Q: The target is a metal-binding protein from Alistipes indistinctus: MYRTETLTETLPLAELTRRFRNPEKFIAYCRECGRYGHCWACPPYEFDPSEVLAGYTVAWIAGIRIIPDEALRNRLATPEEATEAGREMLARVRAAVDPQLLAIERKHPGSRAFFAGTCFACPEGTCTRHKGIPCRHPDRVRPSLEAFGFDIGAISSELLHNELKWSRDGQLPEYFTLVSALFCAESGDTGTFTLTAQNPIP

The starting nanobody is: QLQLVESGGGLVQAGGSMRLSCAASGSTIGVQMGWHRQAPGKQRELVAAIDKDKTYYDDSVKGRFTISRDNTKNTVYLQMNSLKVEDTAVYYCARYDYSKNFRVYWGQGTQVTVSS

This is the structural model for those sequences.
Amino acid sequence: MYRTETLTETLPLAELTRRFRNPEKFIAYCRECGRYGHCWACPPYEFDPSEVLAGYTVAWIAGIRIIPDEALRNRLATPEEATEAGREMLARVRAAVDPQLLAIERKHPGSRAFFAGTCFACPEGTCTRHKGIPCRHPDRVRPSLEAFGFDIGAISSELLHNELKWSRDGQLPEYFTLVSALFCAESGDTGTFTLTAQNPIP
Amino acid sequence: QLQLVESGGGLVQAGGSMRLSCAASGSTIGVQMGWHRQAPGKQRELVAAIDKDKTYYDDSVKGRFTISRDNTKNTVYLQMNSLKVEDTAVYYCARYDYSKNFRVYWGQGTQVTVSS
Repeated sequence: MYRTETLTETLPLAELTRRFRNPEKFIAYCRECGRYGHCWACPPYEFDPSEVLAGYTVAWIAGIRIIPDEALRNRLATPEEATEAGREMLARVRAAVDPQLLAIERKHPGSRAFFAGTCFACPEGTCTRHKGIPCRHPDRVRPSLEAFGFDIGAISSELLHNELKWSRDGQLPEYFTLVSALFCAESGDTGTFTLTAQNPIP
Repeated sequence: QLQLVESGGGLVQAGGSMRLSCAASGSTIGVQMGWHRQAPGKQRELVAAIDKDKTYYDDSVKGRFTISRDNTKNTVYLQMNSLKVEDTAVYYCARYDYSKNFRVYWGQGTQVTVSS
């Protein structure tokens, strides 16, 4: 169905923030999302993201490139089928990568994981936030970089040297890119960190 | 630093009852509290929560478990009735603080074992 490639970079968090963070611009996109105020991982937050970021000094950035098989791209007949296939591939890669990122977080005190998108811990549409009920899975809820105001496009192209690809006419793009991160209080051994999407290659 | 201490766990036969307690070192007034559990090889999951007089229960325990609190004692309780083998888990008391990046303060946990 697809294959994956991993791209990584480590840099000071202050540099990442200076180059790529613009909360006025990028959190504004979150206000238009149906998850705004409905997902624990999404804005608006009851805390200041800048104060959270101040607890860390190093950023490990991991891009996962998802490359659909040419046979799959050619088989999809409608934009609706392409959109659903894309969602399924993202969900499968996230299901493999997010637990690995949390495992790294657990092994490195003072670190914090940032996932490559919306929260997948609960079935879609069932987050407890809008009901005032605590998160069902607080061990697995993490924000994304874009929810904290980071420019994912620029991080991908300028930091990871990964050209972004867009869908055209409702077709699958040549590849997708997911950007996750681990922020650390100290440099640590970030060079040994790795994320591998499990490949249940059909 | 806030501490949460669970007690009341142990071994119980299926169909039996057990009451868990969670003593908090600080005030529970105006604070959302809850119970989570972690079965062997599974992820920790929400069982019940209480905010003022409003309560929530996971579907797997609804009608069998009751969460309550006594703010004069800073204590939260979980009454567990009609216990089943699948209720076997370590039960953790939780205090939720959404002003701290979704911080959850956990107790050390208390083991509940339901024998057939």

How does it sit?

A: Its CDR3 touches target W40, E46 and F47, while CDR1, CDR2 and framework residues meet the target loop around P134. Numbering is sequential along each chain. Structures and binding changes alike are computed, coming from a model's assessment of each variant's interface rather than from measurement.

Q: What does A49V do?

A: A49 in CDR2 rests on target P134. Predicted affinity is essentially unchanged. Valine keeps that contact, and alanine stays.

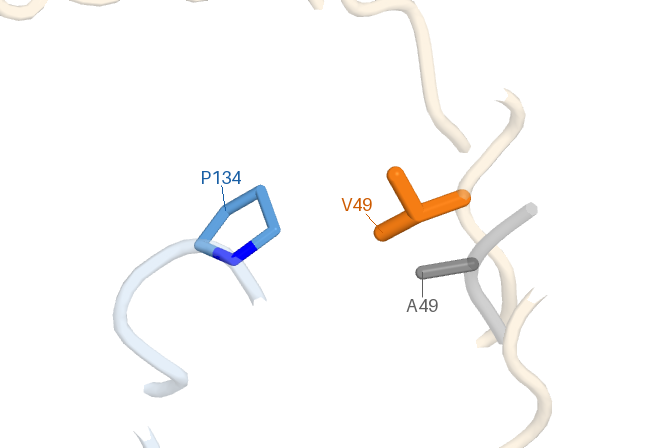
A49V beside target P134, with the old side chain gray, the new one orange and target residues blue. Throughout, dashed lines are the polar contacts of just the one model drawn; a bond that most other predictions lack is treated as absent in the text.

Q: And Y98H?

A: Y98 in CDR3 lies against target W40 and E46. This design is predicted to bind about as tightly as the start. Histidine's ring touches the same pair, and tyrosine stays.

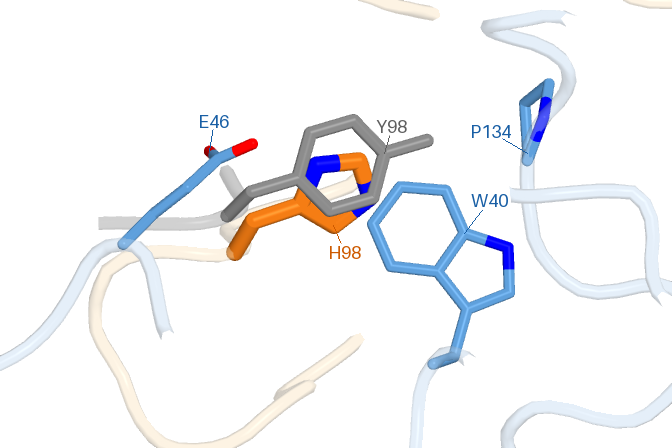
Y98H with target W40, E46 and P134.

Q: What about S99E?

A: S99 in CDR3 only grazes target E46 and F47. The substitution is predicted to weaken binding. No reliable pose emerges, though repulsion from target E46 is a plausible cause.

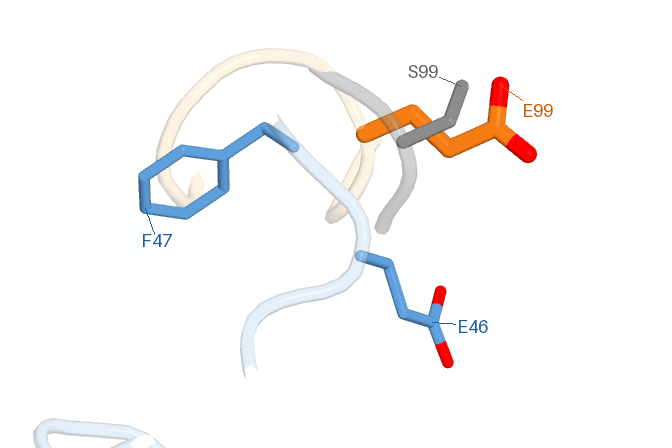
S99E with target E46 and F47.

Q: Y56L and Y98P together?

A: Y56 in CDR2 touches target I133, and Y98 meets target W40 and E46. Predicted affinity falls. The pose is uncertain, and with two aromatic rings removed, neither substitution can be singled out.

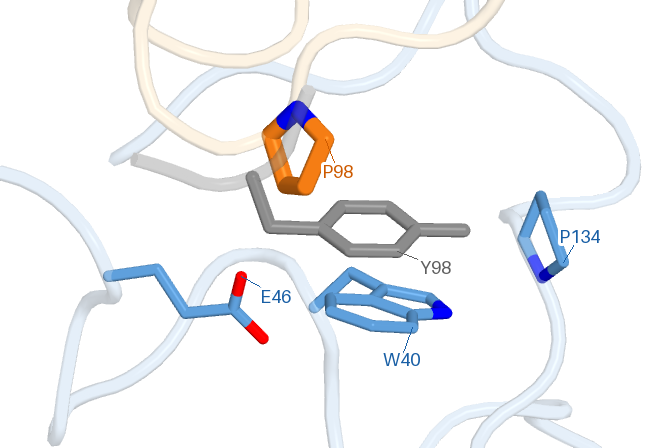
Y98P with target W40, E46 and P134.

Q: Y56M alone?

A: This replaces the ring lying on target I133, and is expected to reduce affinity. The binder cannot be placed reliably, but a flexible chain may be a poor substitute for a flat ring.

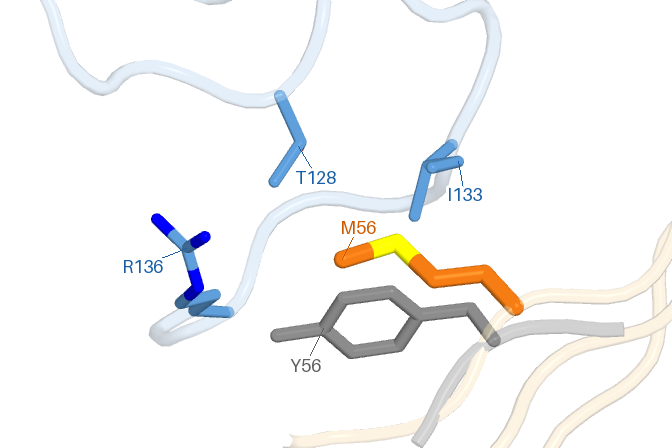
Y56M with target T128, I133 and R136.

Q: And Y56D?

A: The same tyrosine on target I133 becomes a short acid. The design is predicted to bind more weakly, again without a dependable pose. Both nonpolar and charged replacements fall short, suggesting the ring matters.

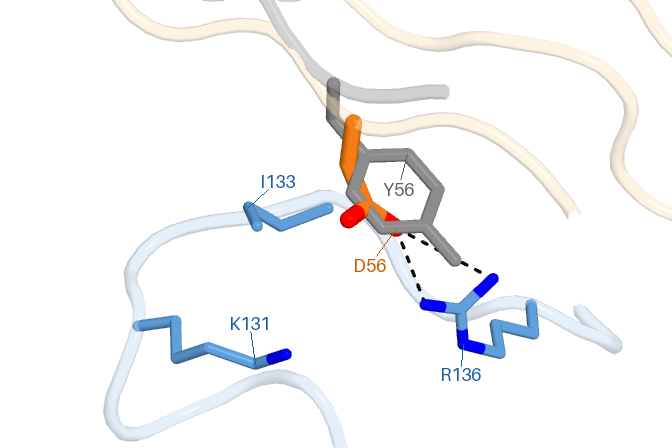
Y56D with target K131, I133 and R136.

Q: What happens with D51Y?

A: D51 in CDR2 has no consistent target contact. Tyrosine is predicted to strengthen binding, making this design the current lead. It lies against target W40 and P134 and hydrogen-bonds to target E46, probably helping by bridging two loops. The pose shifts: binder Q32 moves its hydrogen bond from the backbone of target G132 to that of C135, binder Y56 trades target I133 for R136, and binder R44 loses its salt bridge to target D139.

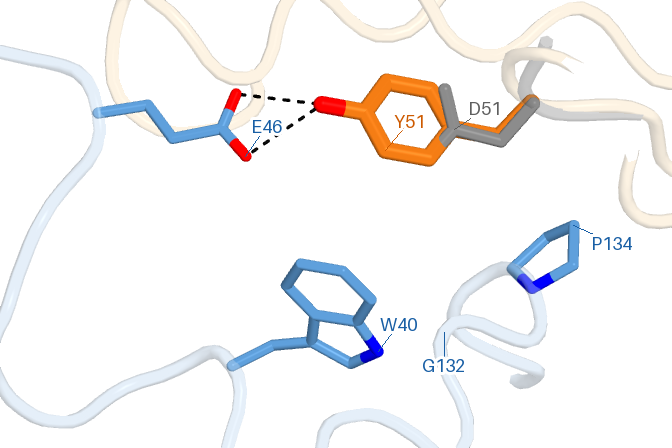
D51Y with target W40, E46 and P134, the old binder superimposed on the new pose.

Q: How does Y51H compare?

A: Y51 links target W40, E46 and P134. With histidine, predicted affinity falls. The smaller ring makes no lasting contact, apparently lacking the reach.

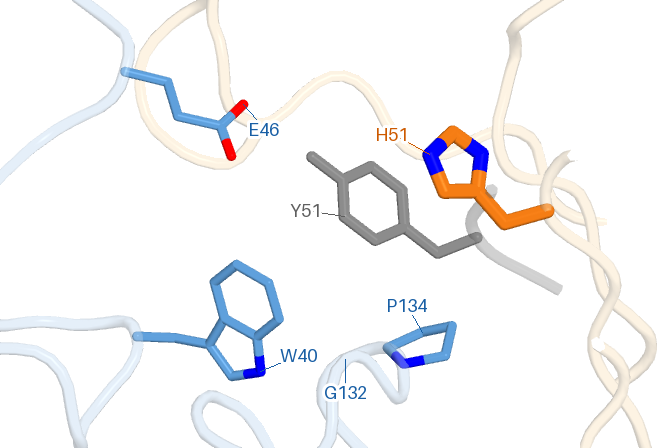
Y51H with target W40, E46 and P134.

Q: What about Y98W?

A: In the current lead, Y98 touches target W40 and hydrogen-bonds to the backbone of target C135. Tryptophan is expected to reduce affinity. It settles against target C135, P138 and V141 instead, which seemingly cannot compensate for the lost interactions.

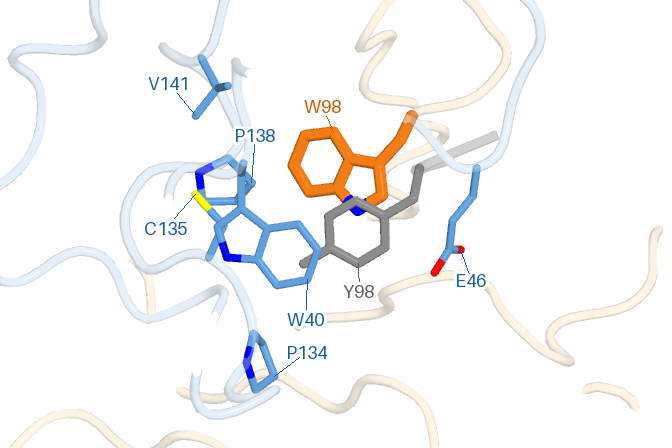
Y98W with target W40, C135, P138 and V141.

Q: And K54L?

A: K54 in CDR2 lies along target G132 and I133. Leucine is predicted to weaken binding. It retains only G132, so lysine's longer chain may fit this edge better, although contacts also change elsewhere.

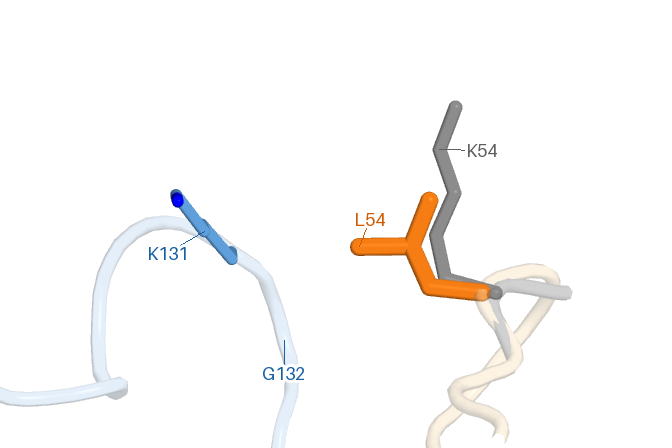
K54L with target K131 and G132, the old binder superimposed on the new pose.

Q: What does V104L do?

A: V104 in CDR3 has no stable target contact in the current lead. Predicted affinity rises, and the substitution is carried forward with Y51. Leucine reaches target D139, probably thanks to its extra carbon.

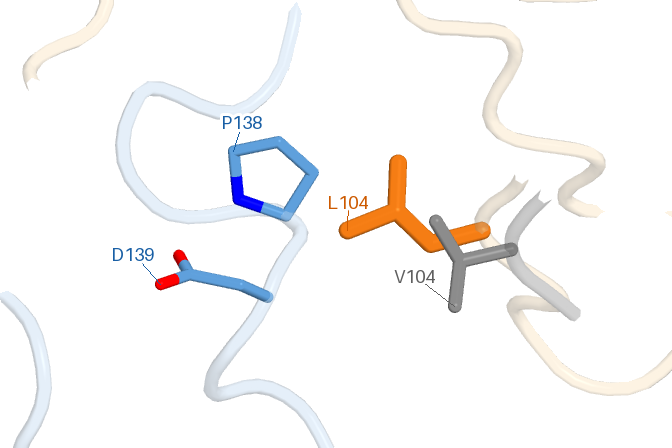
V104L with target P138 and D139.

Q: How about Y51I?

A: This removes the ring on target W40 and P134 and the hydrogen bond to target E46. The design is predicted to bind far more weakly. No trustworthy pose results, but isoleucine, like histidine and aspartate, presumably cannot span those residues.

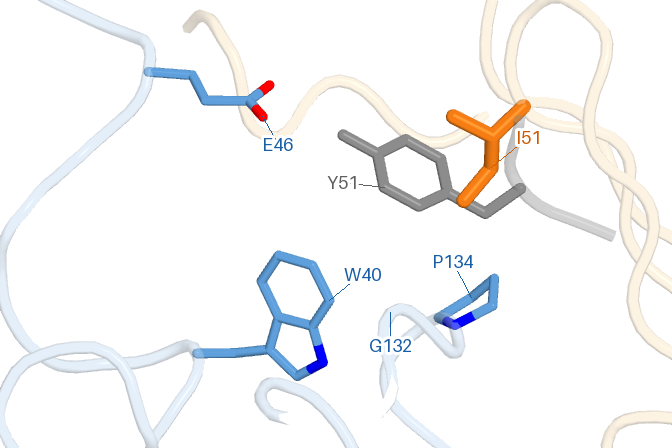
Y51I with target W40, E46 and P134.

Q: Y96L with F102M?

A: Both are in CDR3. Y96 touches target P138, while F102 contacts target W40, Y45, F47, V141 and P143. Predicted affinity rises sharply, and this becomes the current lead. L96 still meets target P138. M102 sits against target A41, V141 and P143 and keeps the backbone hydrogen bond to target R112, while binder N101 gains target P143. Slimmer side chains may let the loop seat better, but neither substitution can be credited alone.

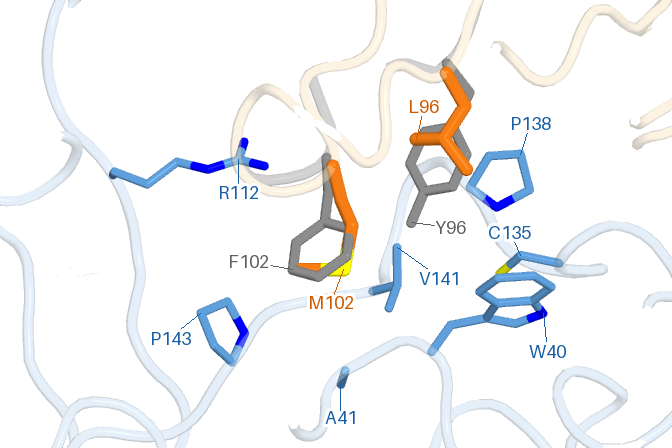
Y96L and F102M with target A41, R112, P138, V141 and P143.

Q: What about Y98R?

A: Y98 rests on target W40 and C135, hydrogen-bonding to the latter's backbone. Arginine is expected to reduce affinity greatly. It touches target W40 and E46 but loses C135, suggesting that a positive charge near an acid cannot replace tyrosine's fit.

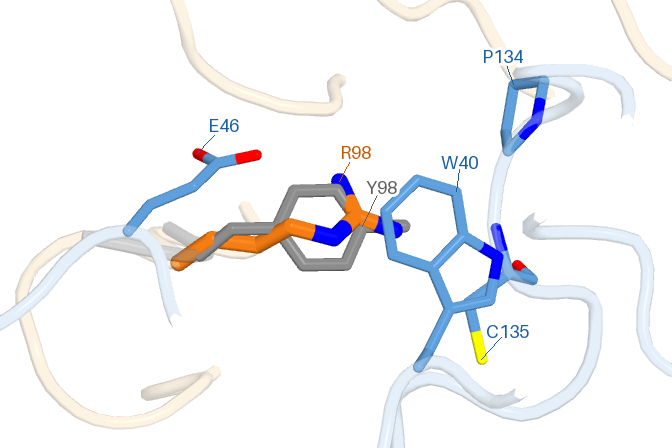
Y98R with target W40, E46 and C135.

Q: And Q32L with A49Y?

A: Both original residues touch target P134, and Q32 in CDR1 also hydrogen-bonds to the backbone of target C135. The pair is predicted to weaken binding severely, leaving the pose unresolved. Leucine's side chain cannot make that bond, and tyrosine may crowd a spot that earlier tolerated valine. Either could be responsible.

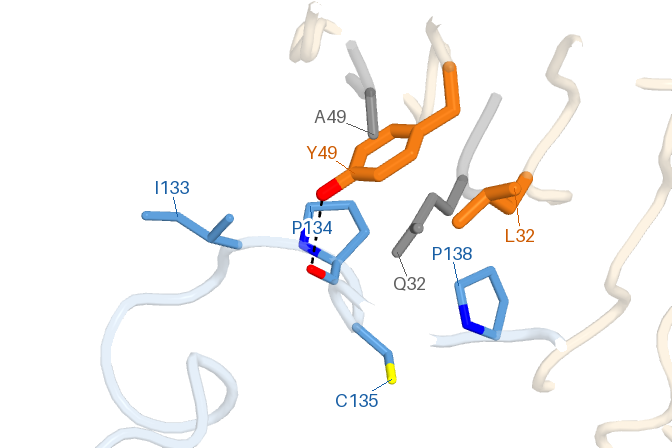
Q32L and A49Y with target I133, P134 and C135.

Q: L96V with Y98M?

A: L96 meets target P138, and Y98 holds target W40 and C135. Predicted affinity falls. V96 retains its contact, but M98 keeps only target W40, and binder M102 slips away from target A41 and P143. Losing tyrosine's hydrogen bond may contribute, though the two effects cannot be separated.

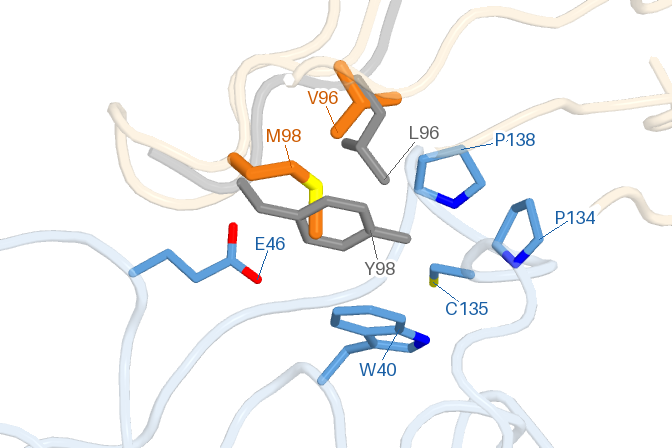
L96V and Y98M with target W40, C135 and P138.

Q: Which design is best overall?

A: The one carrying D51Y, Y96L, F102M and V104L, which is predicted to bind far more tightly than the start and has a confidently modelled interface.

Its sequence is: QLQLVESGGGLVQAGGSMRLSCAASGSTIGVQMGWHRQAPGKQRELVAAIYKDKTYYDDSVKGRFTISRDNTKNTVYLQMNSLKVEDTAVYYCARLDYSKNMRLYWGQGTQVTVSS

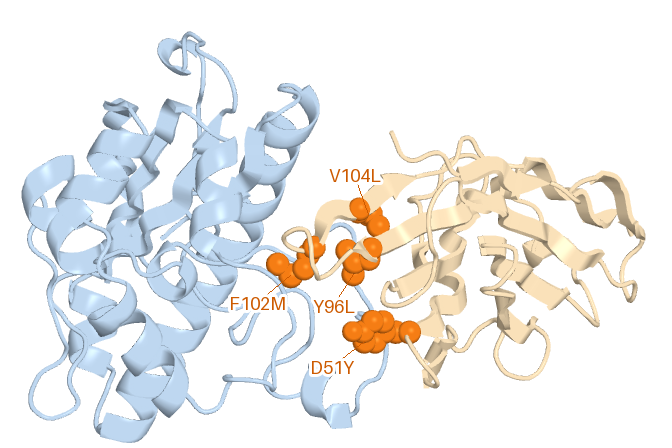
The final complex, with the target pale blue, the binder pale orange and side chains differing from the start as orange spheres.

Q: What does this target want from a binder?

A: The predictions favor tyrosines at binder positions 51 and 98. Each rests on target W40 and adds a hydrogen bond, to target E46 and the C135 backbone respectively. Along the target loop around P134, they favor a hydrogen-bonding glutamine at binder position 32, a small residue at 49, lysine at 54 and tyrosine at 56. In CDR3, they favor nonaromatic, hydrophobic side chains: L96 and M102 as a pair, covering target P138, A41, V141 and P143, and L104 reaching target D139.

They disfavor replacing the tyrosines at 51, 56 or 98, although histidine at 98 is tolerated in the starting pose. Glutamate at 99, leucine at 54 and the pairing of leucine at 32 with tyrosine at 49 are also expected to reduce affinity.